The starting design is an 85-residue minibinder that lays two helices against the guanine nucleotide exchange domain-containing protein of the translation elongation factor EF1B beta/delta family, from Bilateria.

Target sequence: RATLMTRLPSAKSRYVLPATPPATPNDASDEEDIDLFGSDDEAESAEVARIKEKRLAEYAAKKSKKPALIAKSSILLDVKPWDDETDMSKLEECVRSVSMDGLLWGQSKLVPVGYGIKKLQIGCVVEDDKVGTDMLEEAITAFEEYVQSVDVAAFNKI

Starting binder: SRREIRELKRMIRELKRFIRFFKRNIKKAERRLRELLAAGADDEETKKKMARYERRIKRFQRMIKIIERDLDEVKRLLARAKANQ

Backbone model:
């Protein structure tokens, strides 16, 4: 009787994607963190110039290319094993071995779902025109000894 | 109480979800056994795969029985909670 309540845990674990949350690190605007203004040192020129050039390149790449040229998405996958005896470390190793152009794996966690079953929640970033969810699902479910199914838990355009 | 009733109903939904999960596992394992049989391979790796799927099916059937007993118990608790309302 008490075993019923232990077999059905209230899992409160939250999956956190590996990318830092885009919590507005306040670098998207044209605000510059350079305190070059009012500096009294003339010898600063070479080092400061390199910093300015790096920032300008980062800014230009951010503004002119990414949203228009390379569409990317953040995907969270739920990878489900067959049973509680499935080696989840080997299952994750199999999933991470999937490699294709435009795919970057992120952080993962094991989420208990009850009756000894855990699912692997794993995040990734994909280039939309190179990697689709059907390709990921097909490649992951090919590991028939470990993977019973894959579901897309979340999908967000970046 | 109403809170107890909501919790019991949530548990029923979750138990039914697990029954569906294991039933789908059985269907998939049976399909893969049929595919292995149809391929006609008689090597040791194929025999090992078939035995693994057969053992999994028996385990899934046992899990479904356990979950069905848990589901029956929660349904009885729900009926009591409603009667005490």
């Amino acid at each position: 009787r008490a075993t019923l309540m232990t077999r059905l845990p209230s899992a409160k674990s939250r999956y956190v994607l590996p990318a830092t949350p885009p919590a507005t690190p306040n670098d998207a605007s044209d605000e510059e963190d350079i305190d070059l203004f009012g500096s009294d040192d003339e010898a600063e020129s070479a080092e400061v110039a390199r910093i300015k050039e790096k920032r300008l390149a980062e800014y230009a790449a951010k503004k002119s290319k990414k949203p228009a040229l390379i569409a990317k998405s953040s995907i969270l996958l739920d990878v489900k094993p067959w049973d509680d005896e499935t080696d989840m470390s080997k299952l994750e190793e199999c999933v991470r071995s999937v490699s294709m152009d435009g795919l970057l794996w992120g952080q993962s966690k094991l989420v208990p779902v009850g009756y000894g079953i855990k699912k692997l929640q794993i995040g990734c970033v994909v280039e939309d025109d190179k990697v689709g969810t059907d390709m990921l699902e097909e490649a992951i479910t090919a590991f028939e000894e470990y993977v019973q199914s894959v579901d897309v838990a979340a999908f967000n355009k970046i | 109480s109403r809170r107890e009733i909501r919790e019991l109903k949530r548990m029923i939904r979750e138990l039914k979800r697990f029954i569906r999960f294991f039933k789908r596992n059985i269907k998939k394992a049976e399909r893969r056994l049929r595919e292995l049989l149809a391929a006609g391979a008689d090597d040791e790796e194929t025999k090992k795969k078939m035995a693994r799927y057969e053992r999994r099916i028996k385990r899934f059937q046992r899990m479904i029985k356990i979950i069905e007993r848990d589901l029956d118990e929660v349904k009885r608790l729900l009926a009591r909670a409603k009667a005490n309302q």

At one end of the interface, binder residues from both helices surround the target's Trp82 and approach the acidic side chains nearby. At the other, binder Leu15, Phe18, Met63, Ile67 and Asp70 gather around target Tyr115. All structures here are predictions, and effects on binding are computed from them rather than measured. Each mutant is compared with the template, the best design up to that point.

The first mutant is N25Y/R56K/R59H. Binder Asn25 hydrogen-bonds to target Gln148 and the Trp82 backbone, Arg56 touches target Trp82 and bonds to the Glu145 backbone, and Arg59 forms salt bridges with target Asp84 and Glu85. Predicted affinity is much lower. The model cannot place the binder reliably, so no new contacts can be read. A bulky tyrosine may not fit the site of Asn25, although the three effects cannot be separated.

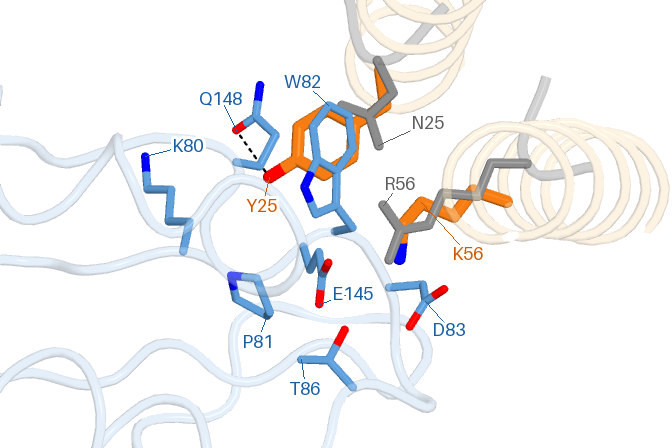
N25Y and R56K near target Trp82, Glu145 and Gln148, with old side chains gray, new ones orange and target residues blue. Dashes in these pictures mark polar contacts in a single prediction; the text goes by what most predictions agree on, which may be fewer bonds.

F18D/F60W replaces two binder phenylalanines: Phe18 lies against target Val113, Gly114 and Tyr115, and Phe60 against target Trp82. By the model, this mutant is far less likely to bind. It has no dependable pose, and the starting design remains the template. One possible cause is the cost of burying a charged aspartate against an uncharged surface.

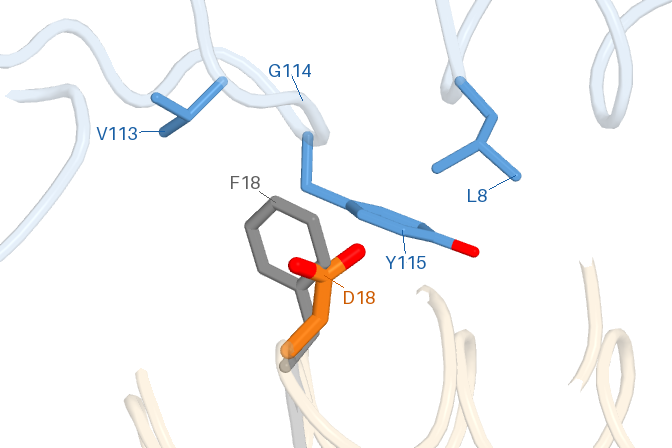
F18D laid onto the earlier pose, beside target Leu8, Val113, Gly114 and Tyr115.

E73D shortens a helix 2 glutamate that has no lasting contact with the target. Predicted affinity is essentially unchanged, and the substitution is not kept. The aspartate also makes no steady contact, which probably explains the indifference.

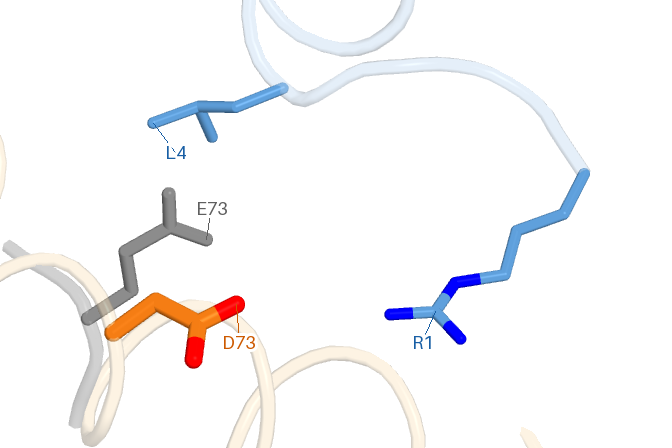
E73D with target Arg1 and Leu4.

F60W is next made alone, enlarging the binder ring that rests on target Trp82. It is computed to be strongly favorable and enters the template. Trp60 still touches Trp82, and also contacts and hydrogen-bonds to target Asp83. Binder Phe21 gains contacts with target Trp82 and Gln148, while binder Arg52 loses its salt bridge to target Glu145. An indole offers both a broad face and an NH donor, which appears to suit a tryptophan flanked by an aspartate. This result points to F18D as the liability in the earlier pair.

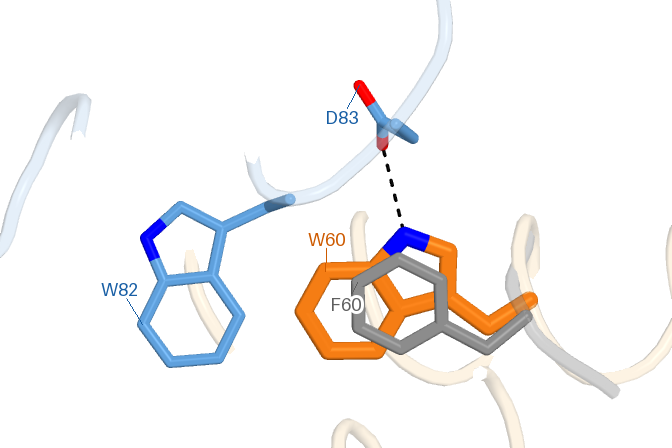
F60W beside target Trp82 and Asp83.

In L15M/D70E/E73Y, binder Leu15 starts against target Leu8 and Tyr115, and Glu73 has no steady partner. Binder Asp70 touches target Leu4, pairs with Arg7 and hydrogen-bonds to Tyr115. The combination is computed to be unfavorable and is dropped. The binder adopts a different pose, in which Met15 only grazes Tyr115 and neither Glu70 nor Tyr73 holds a contact. Loss of the Asp70 network is a plausible cause, though not an isolated one.

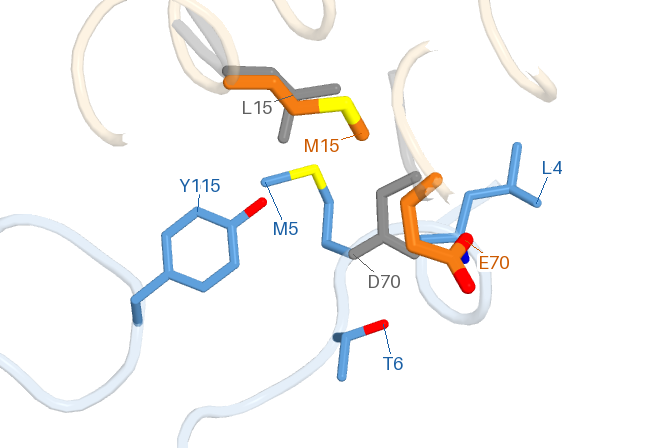
D70E and L15M near target Leu4, Met5, Thr6 and Tyr115, with the old binder laid onto the new pose.

F18H/R59H puts histidine in place of binder Phe18, which covers target Leu8, Val113, Gly114 and Tyr115, and binder Arg59, which pairs with target Asp84 and Glu85. Predicted affinity is higher, and this mutant becomes the template. His18 stays against Tyr115 and adds a hydrogen bond to the Val113 backbone. His59 touches target Asp83 and Glu85 and hydrogen-bonds to Asp84, while binder Phe22 also reaches Asp83. Histidine can combine ring contact with hydrogen bonding without the negative charge that aspartate brought to position 18. Either substitution, or both, could account for the gain.

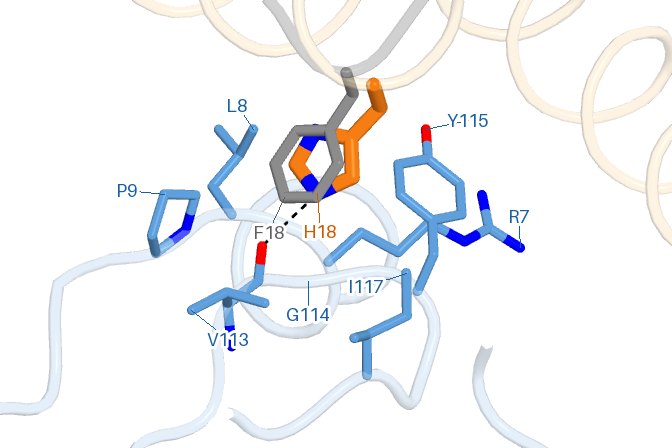
F18H with target Leu8, Val113, Gly114 and Tyr115.

N25Q adds one methylene to the binder amide that links the target's Trp82 backbone and Gln148. The mutant is much less likely to bind, by the model, and is set aside. No reliable placement emerges. Since the functional group is the same, the site seems to demand the shorter reach of asparagine.

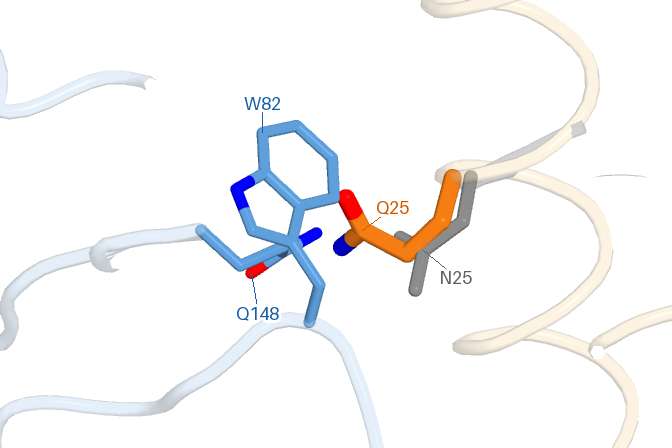
N25Q laid onto the earlier pose, beside target Trp82 and Gln148.

W60H/I66E alters binder Trp60, which contacts target Trp82 and Asp83, and binder Ile66, which only brushes target Arg7 and Tyr115. Predicted affinity falls sharply, so the template stands. His60 keeps both partners and adds a bond to the Trp82 backbone, and Glu66 forms a salt bridge with Arg7. However, binder Phe21 loses target Trp82 and Gln148, and binder Phe22 loses Asp83. The new polar bonds may not repay the loss of the large indole surface, though Glu66 could also contribute.

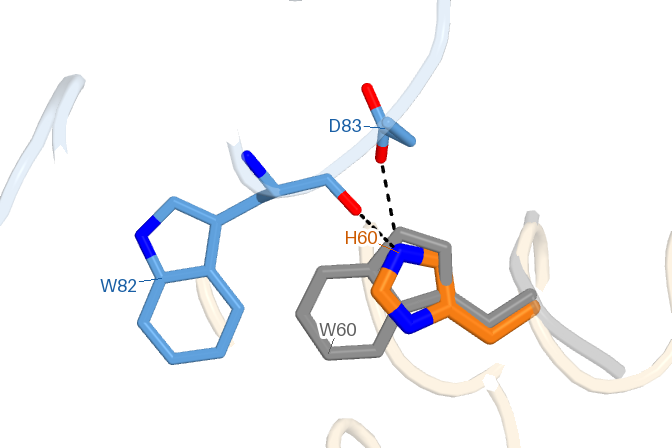
W60H beside target Trp82 and Asp83, with the old binder laid onto the new pose.

M11T/F21Y/R56W changes binder Met11, which touches target Leu4 and Leu8; Phe21, which touches target Trp82 and Gln148; and Arg56, which meets target Trp82 and the Glu145 backbone. The set is computed to be strongly unfavorable and is discarded. The pose shifts, Thr11 holds no contact, and Tyr21 moves to target Lys80, Ile117 and the Pro81 backbone. Trp56 touches Trp82 and Glu145 and bonds to Asp83. Lost hydrophobic contact at position 11 or lost positive charge at 56 might be responsible.

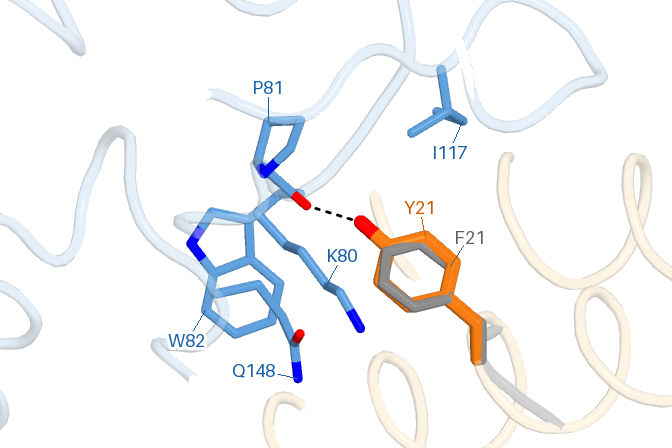
F21Y among target Lys80, Pro81, Trp82, Ile117 and Gln148, with the old binder laid onto the new pose.

K28M/Y53W/R56K involves binder Lys28 and Arg56, both against target Trp82, and Tyr53, which has no steady contact in the template. Arg56 also bonds to the target's Glu145 backbone. The model makes this mutant more likely to bind, and all three substitutions are carried forward. Met28 and Trp53 both lie against Trp82, while Lys56 forms salt bridges with target Asp83 and Glu85. Farther away, binder Glu14 pairs with target Arg14. The gain may reflect a division of labor, with nonpolar groups around the tryptophan and a cation beside the acids. Lys56 and His59 are now both accommodated, which casts suspicion on N25Y in the first mutant.

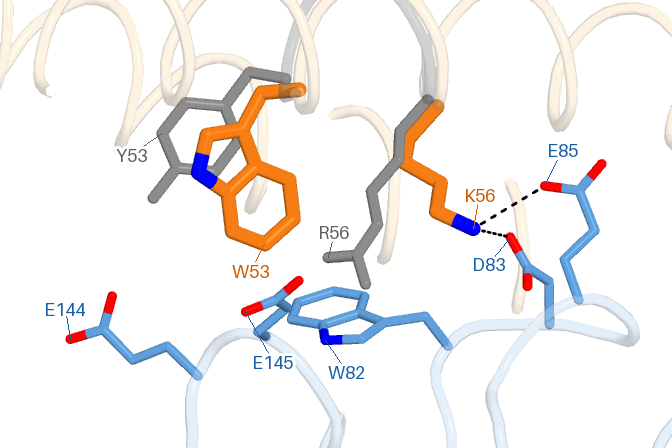
R56K and Y53W near target Trp82, Asp83, Glu85, Glu144 and Glu145.

M28V/I66D/I67K replaces three hydrophobic binder residues: Met28 on target Trp82, Ile66 on target Arg7 and Ile67 on target Tyr115. Predicted affinity is far lower, and none is kept. Val28 and Lys67 retain their partners, but Asp66 has none. The pose shifts, and binder Met11 leaves target Leu4 and Leu8. Two new charges may unsettle the nonpolar cluster around Tyr115, and valine is also a poorer helix former than methionine.

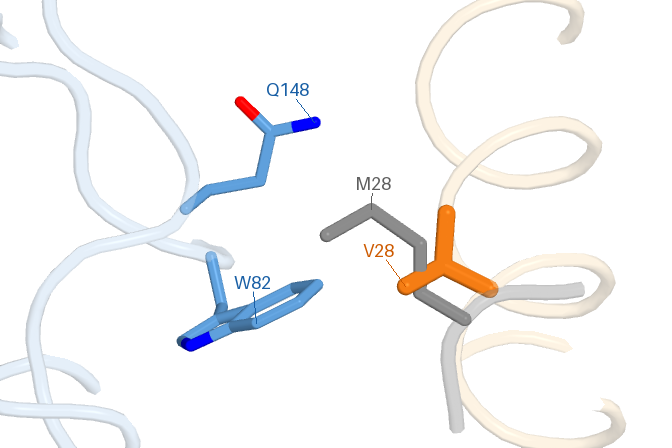
M28V beside target Trp82 and Gln148.

L15H/F21M acts on helix 1, where Leu15 contacts target Leu8 and Tyr115 and Phe21 contacts target Trp82 and Gln148. This mutant is less likely to bind, by the model, and the template is retained. In a shifted pose, His15 hydrogen-bonds to Tyr115 but misses Leu8, and Met21 touches target Ile117 instead. Removing an aromatic ring from beside Trp82 may be the cost, though the pair leaves this open.

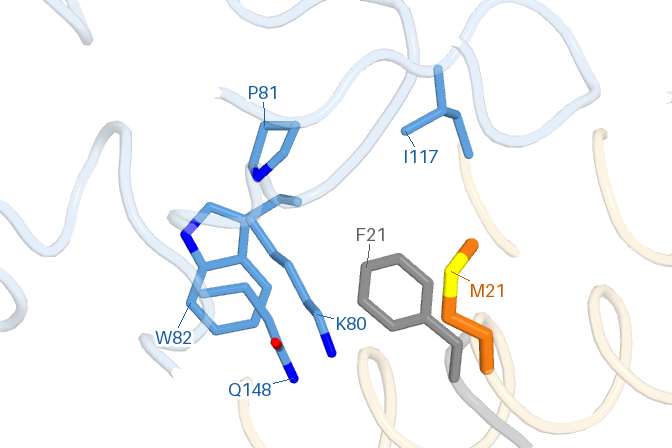
F21M among target Lys80, Pro81, Trp82, Ile117 and Gln148.

R24E reverses the charge of a binder residue that only skims target Gln148. It is computed to be neutral and is not adopted. Glu24 has no steady partner, as suits a peripheral position. The salt bridge from binder Glu14 to target Arg14 also disappears, suggesting that it matters little.

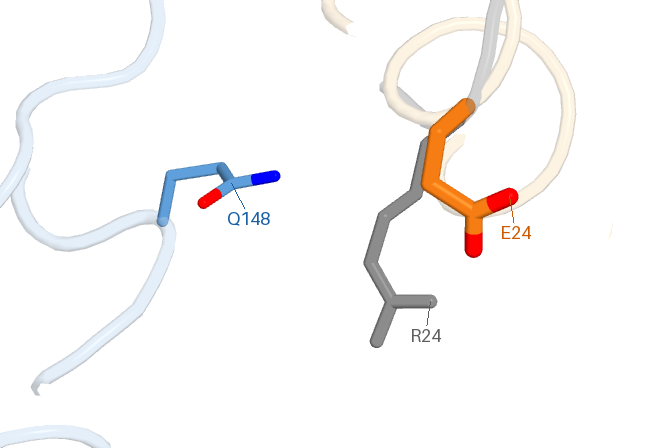
R24E near target Gln148.

E14W replaces that binder glutamate, the partner of target Arg14. Predicted affinity stays about level, leaving the template as it is. Trp14 lies against target Tyr15, Gly114 and Tyr115, while binder Leu15 loses target Leu8. The new ring contacts may simply offset those given up.

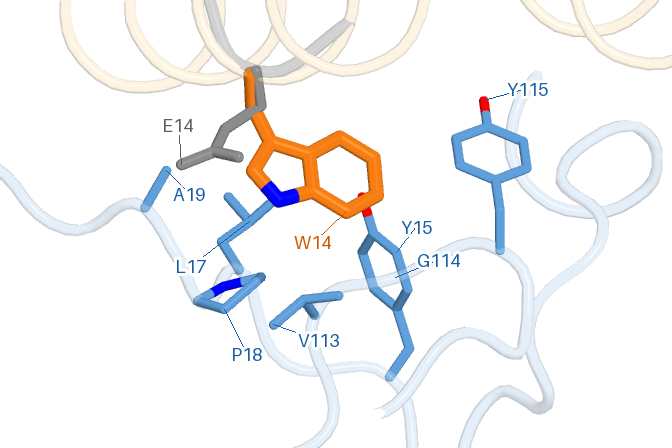
E14W near target Tyr15, Gly114 and Tyr115, with the old binder laid onto the new pose.

F21Y/I66M changes binder Phe21, against target Trp82 and Gln148, and binder Ile66, against target Arg7. By the model, binding is about as likely as before, and the pair is not kept. Tyr21 preserves both contacts, reaches target Ile117 and hydrogen-bonds to the backbone of target Pro81 and Trp82. Met66 touches target Tyr115. The extra bonds bring no evident net gain, but tyrosine can be tolerated here, so it is unlikely to explain the M11T/F21Y/R56W result alone.

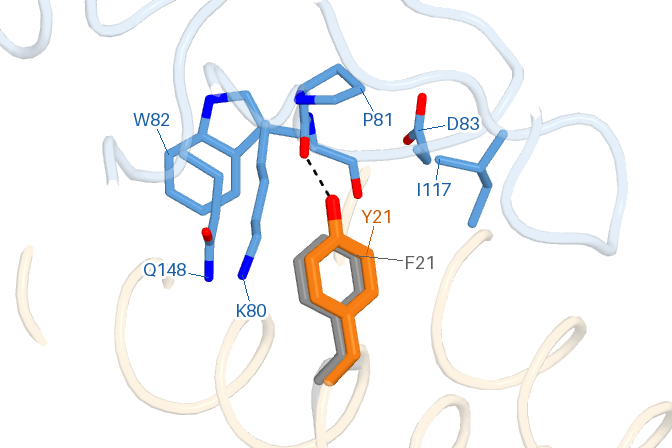
F21Y among target Pro81, Trp82, Ile117 and Gln148.

E14W/I66A alters both binder Glu14, paired with target Arg14, and binder Ile66, resting on target Arg7. The combination is computed to be neutral, and the template is unchanged. The pose shifts, bringing Trp14 against target Pro9, Gly114 and Tyr115. Ala66 makes no steady contact, and binder Met11 and Leu15 lose their contacts with the target leucines. This edge of the interface appears to accept several arrangements.

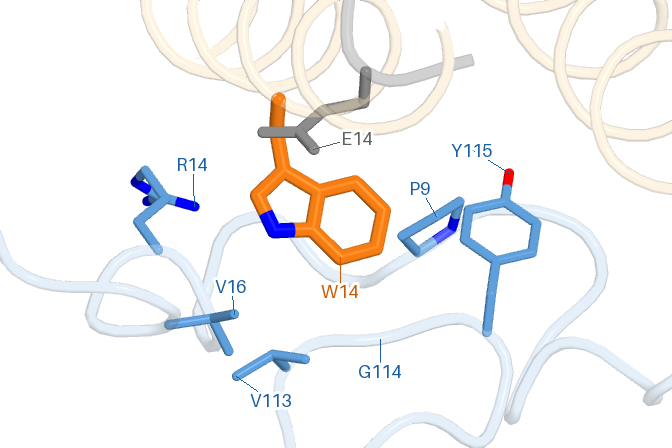
E14W near target Pro9, Arg14, Gly114 and Tyr115.

N25E places a carboxylate where binder Asn25 bonds to target Gln148 and the Trp82 backbone. Predicted affinity drops steeply, and the substitution is rejected. As with tyrosine and glutamine here, the model finds no trustworthy pose. All three are larger than asparagine, suggesting a tight geometric constraint, and glutamate also lacks the amide's hydrogen-bond donor.

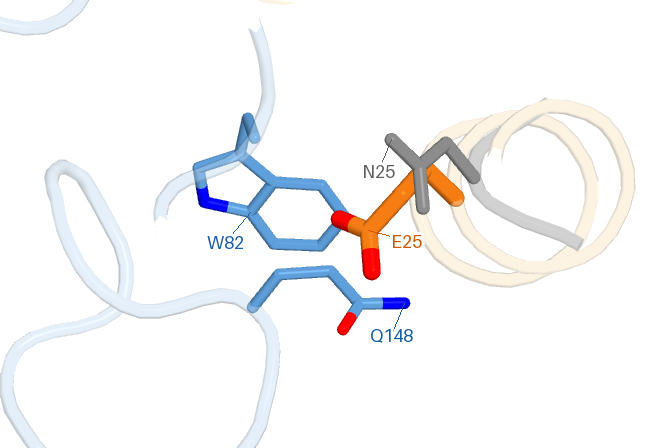
N25E laid onto the earlier pose, beside target Trp82 and Gln148.

L15E introduces a charge at the binder leucine that contacts target Leu8 and Tyr115. There is little change in predicted affinity, and the template stays. Glu15 still touches Tyr115 but not Leu8, and binder Phe21 gains target Ile117. The Leu8 contact thus seems dispensable, hinting that the other substitutions mattered more in the earlier mutants at position 15.

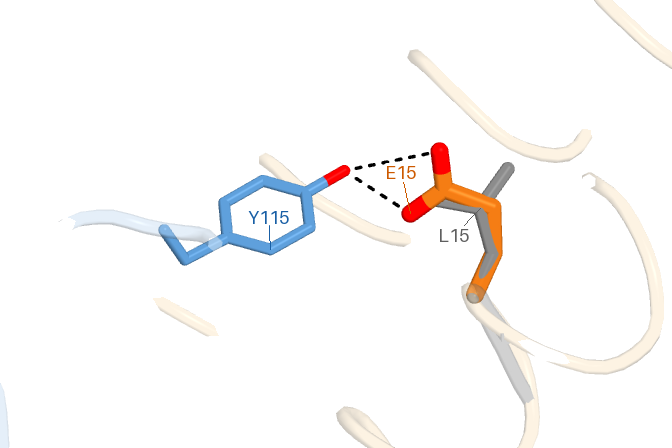
L15E beside target Tyr115, with the old binder laid onto the new pose.

The best design overall carries F18H/K28M/Y53W/R56K/R59H/F60W. Its interface is confidently modelled, and its predicted affinity is much higher than that of the starting design.

Final binder: SRREIRELKRMIRELKRHIRFFKRNIKMAERRLRELLAAGADDEETKKKMARWERKIKHWQRMIKIIERDLDEVKRLLARAKANQ

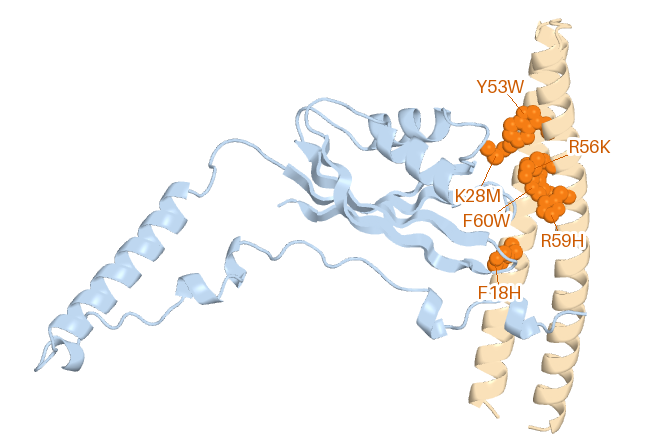
The final complex, with the target pale blue, the binder pale orange and side chains that differ from the start as orange spheres.

The predictions favor a binder that surrounds target Trp82 with large aromatic or nonpolar side chains, here Phe21, Met28, Trp53 and Trp60. Binder Trp60, which also bonds to target Asp83, is the one gain shown by a single substitution. Binder position 25 calls for asparagine, whose short amide links the target's Trp82 backbone and Gln148. The acidic target loop from Asp83 to Glu85 is suited by cationic or hydrogen-bonding partners such as Lys56 and His59. Around target Tyr115, the favored arrangement has a ring at binder position 18, nonpolar residues at 63 and 67, and Asp70 bridging to target Arg7.

The predictions argue most clearly against longer side chains at binder position 25 and aspartate at 18. Less certainly, because these changes came in combinations, they disfavor shrinking Trp60, losing the ring at 21, lengthening Asp70 or putting charges at 66 and 67. Binder positions 14, 15, 24 and 73 accept the single substitutions tried, without a predicted gain.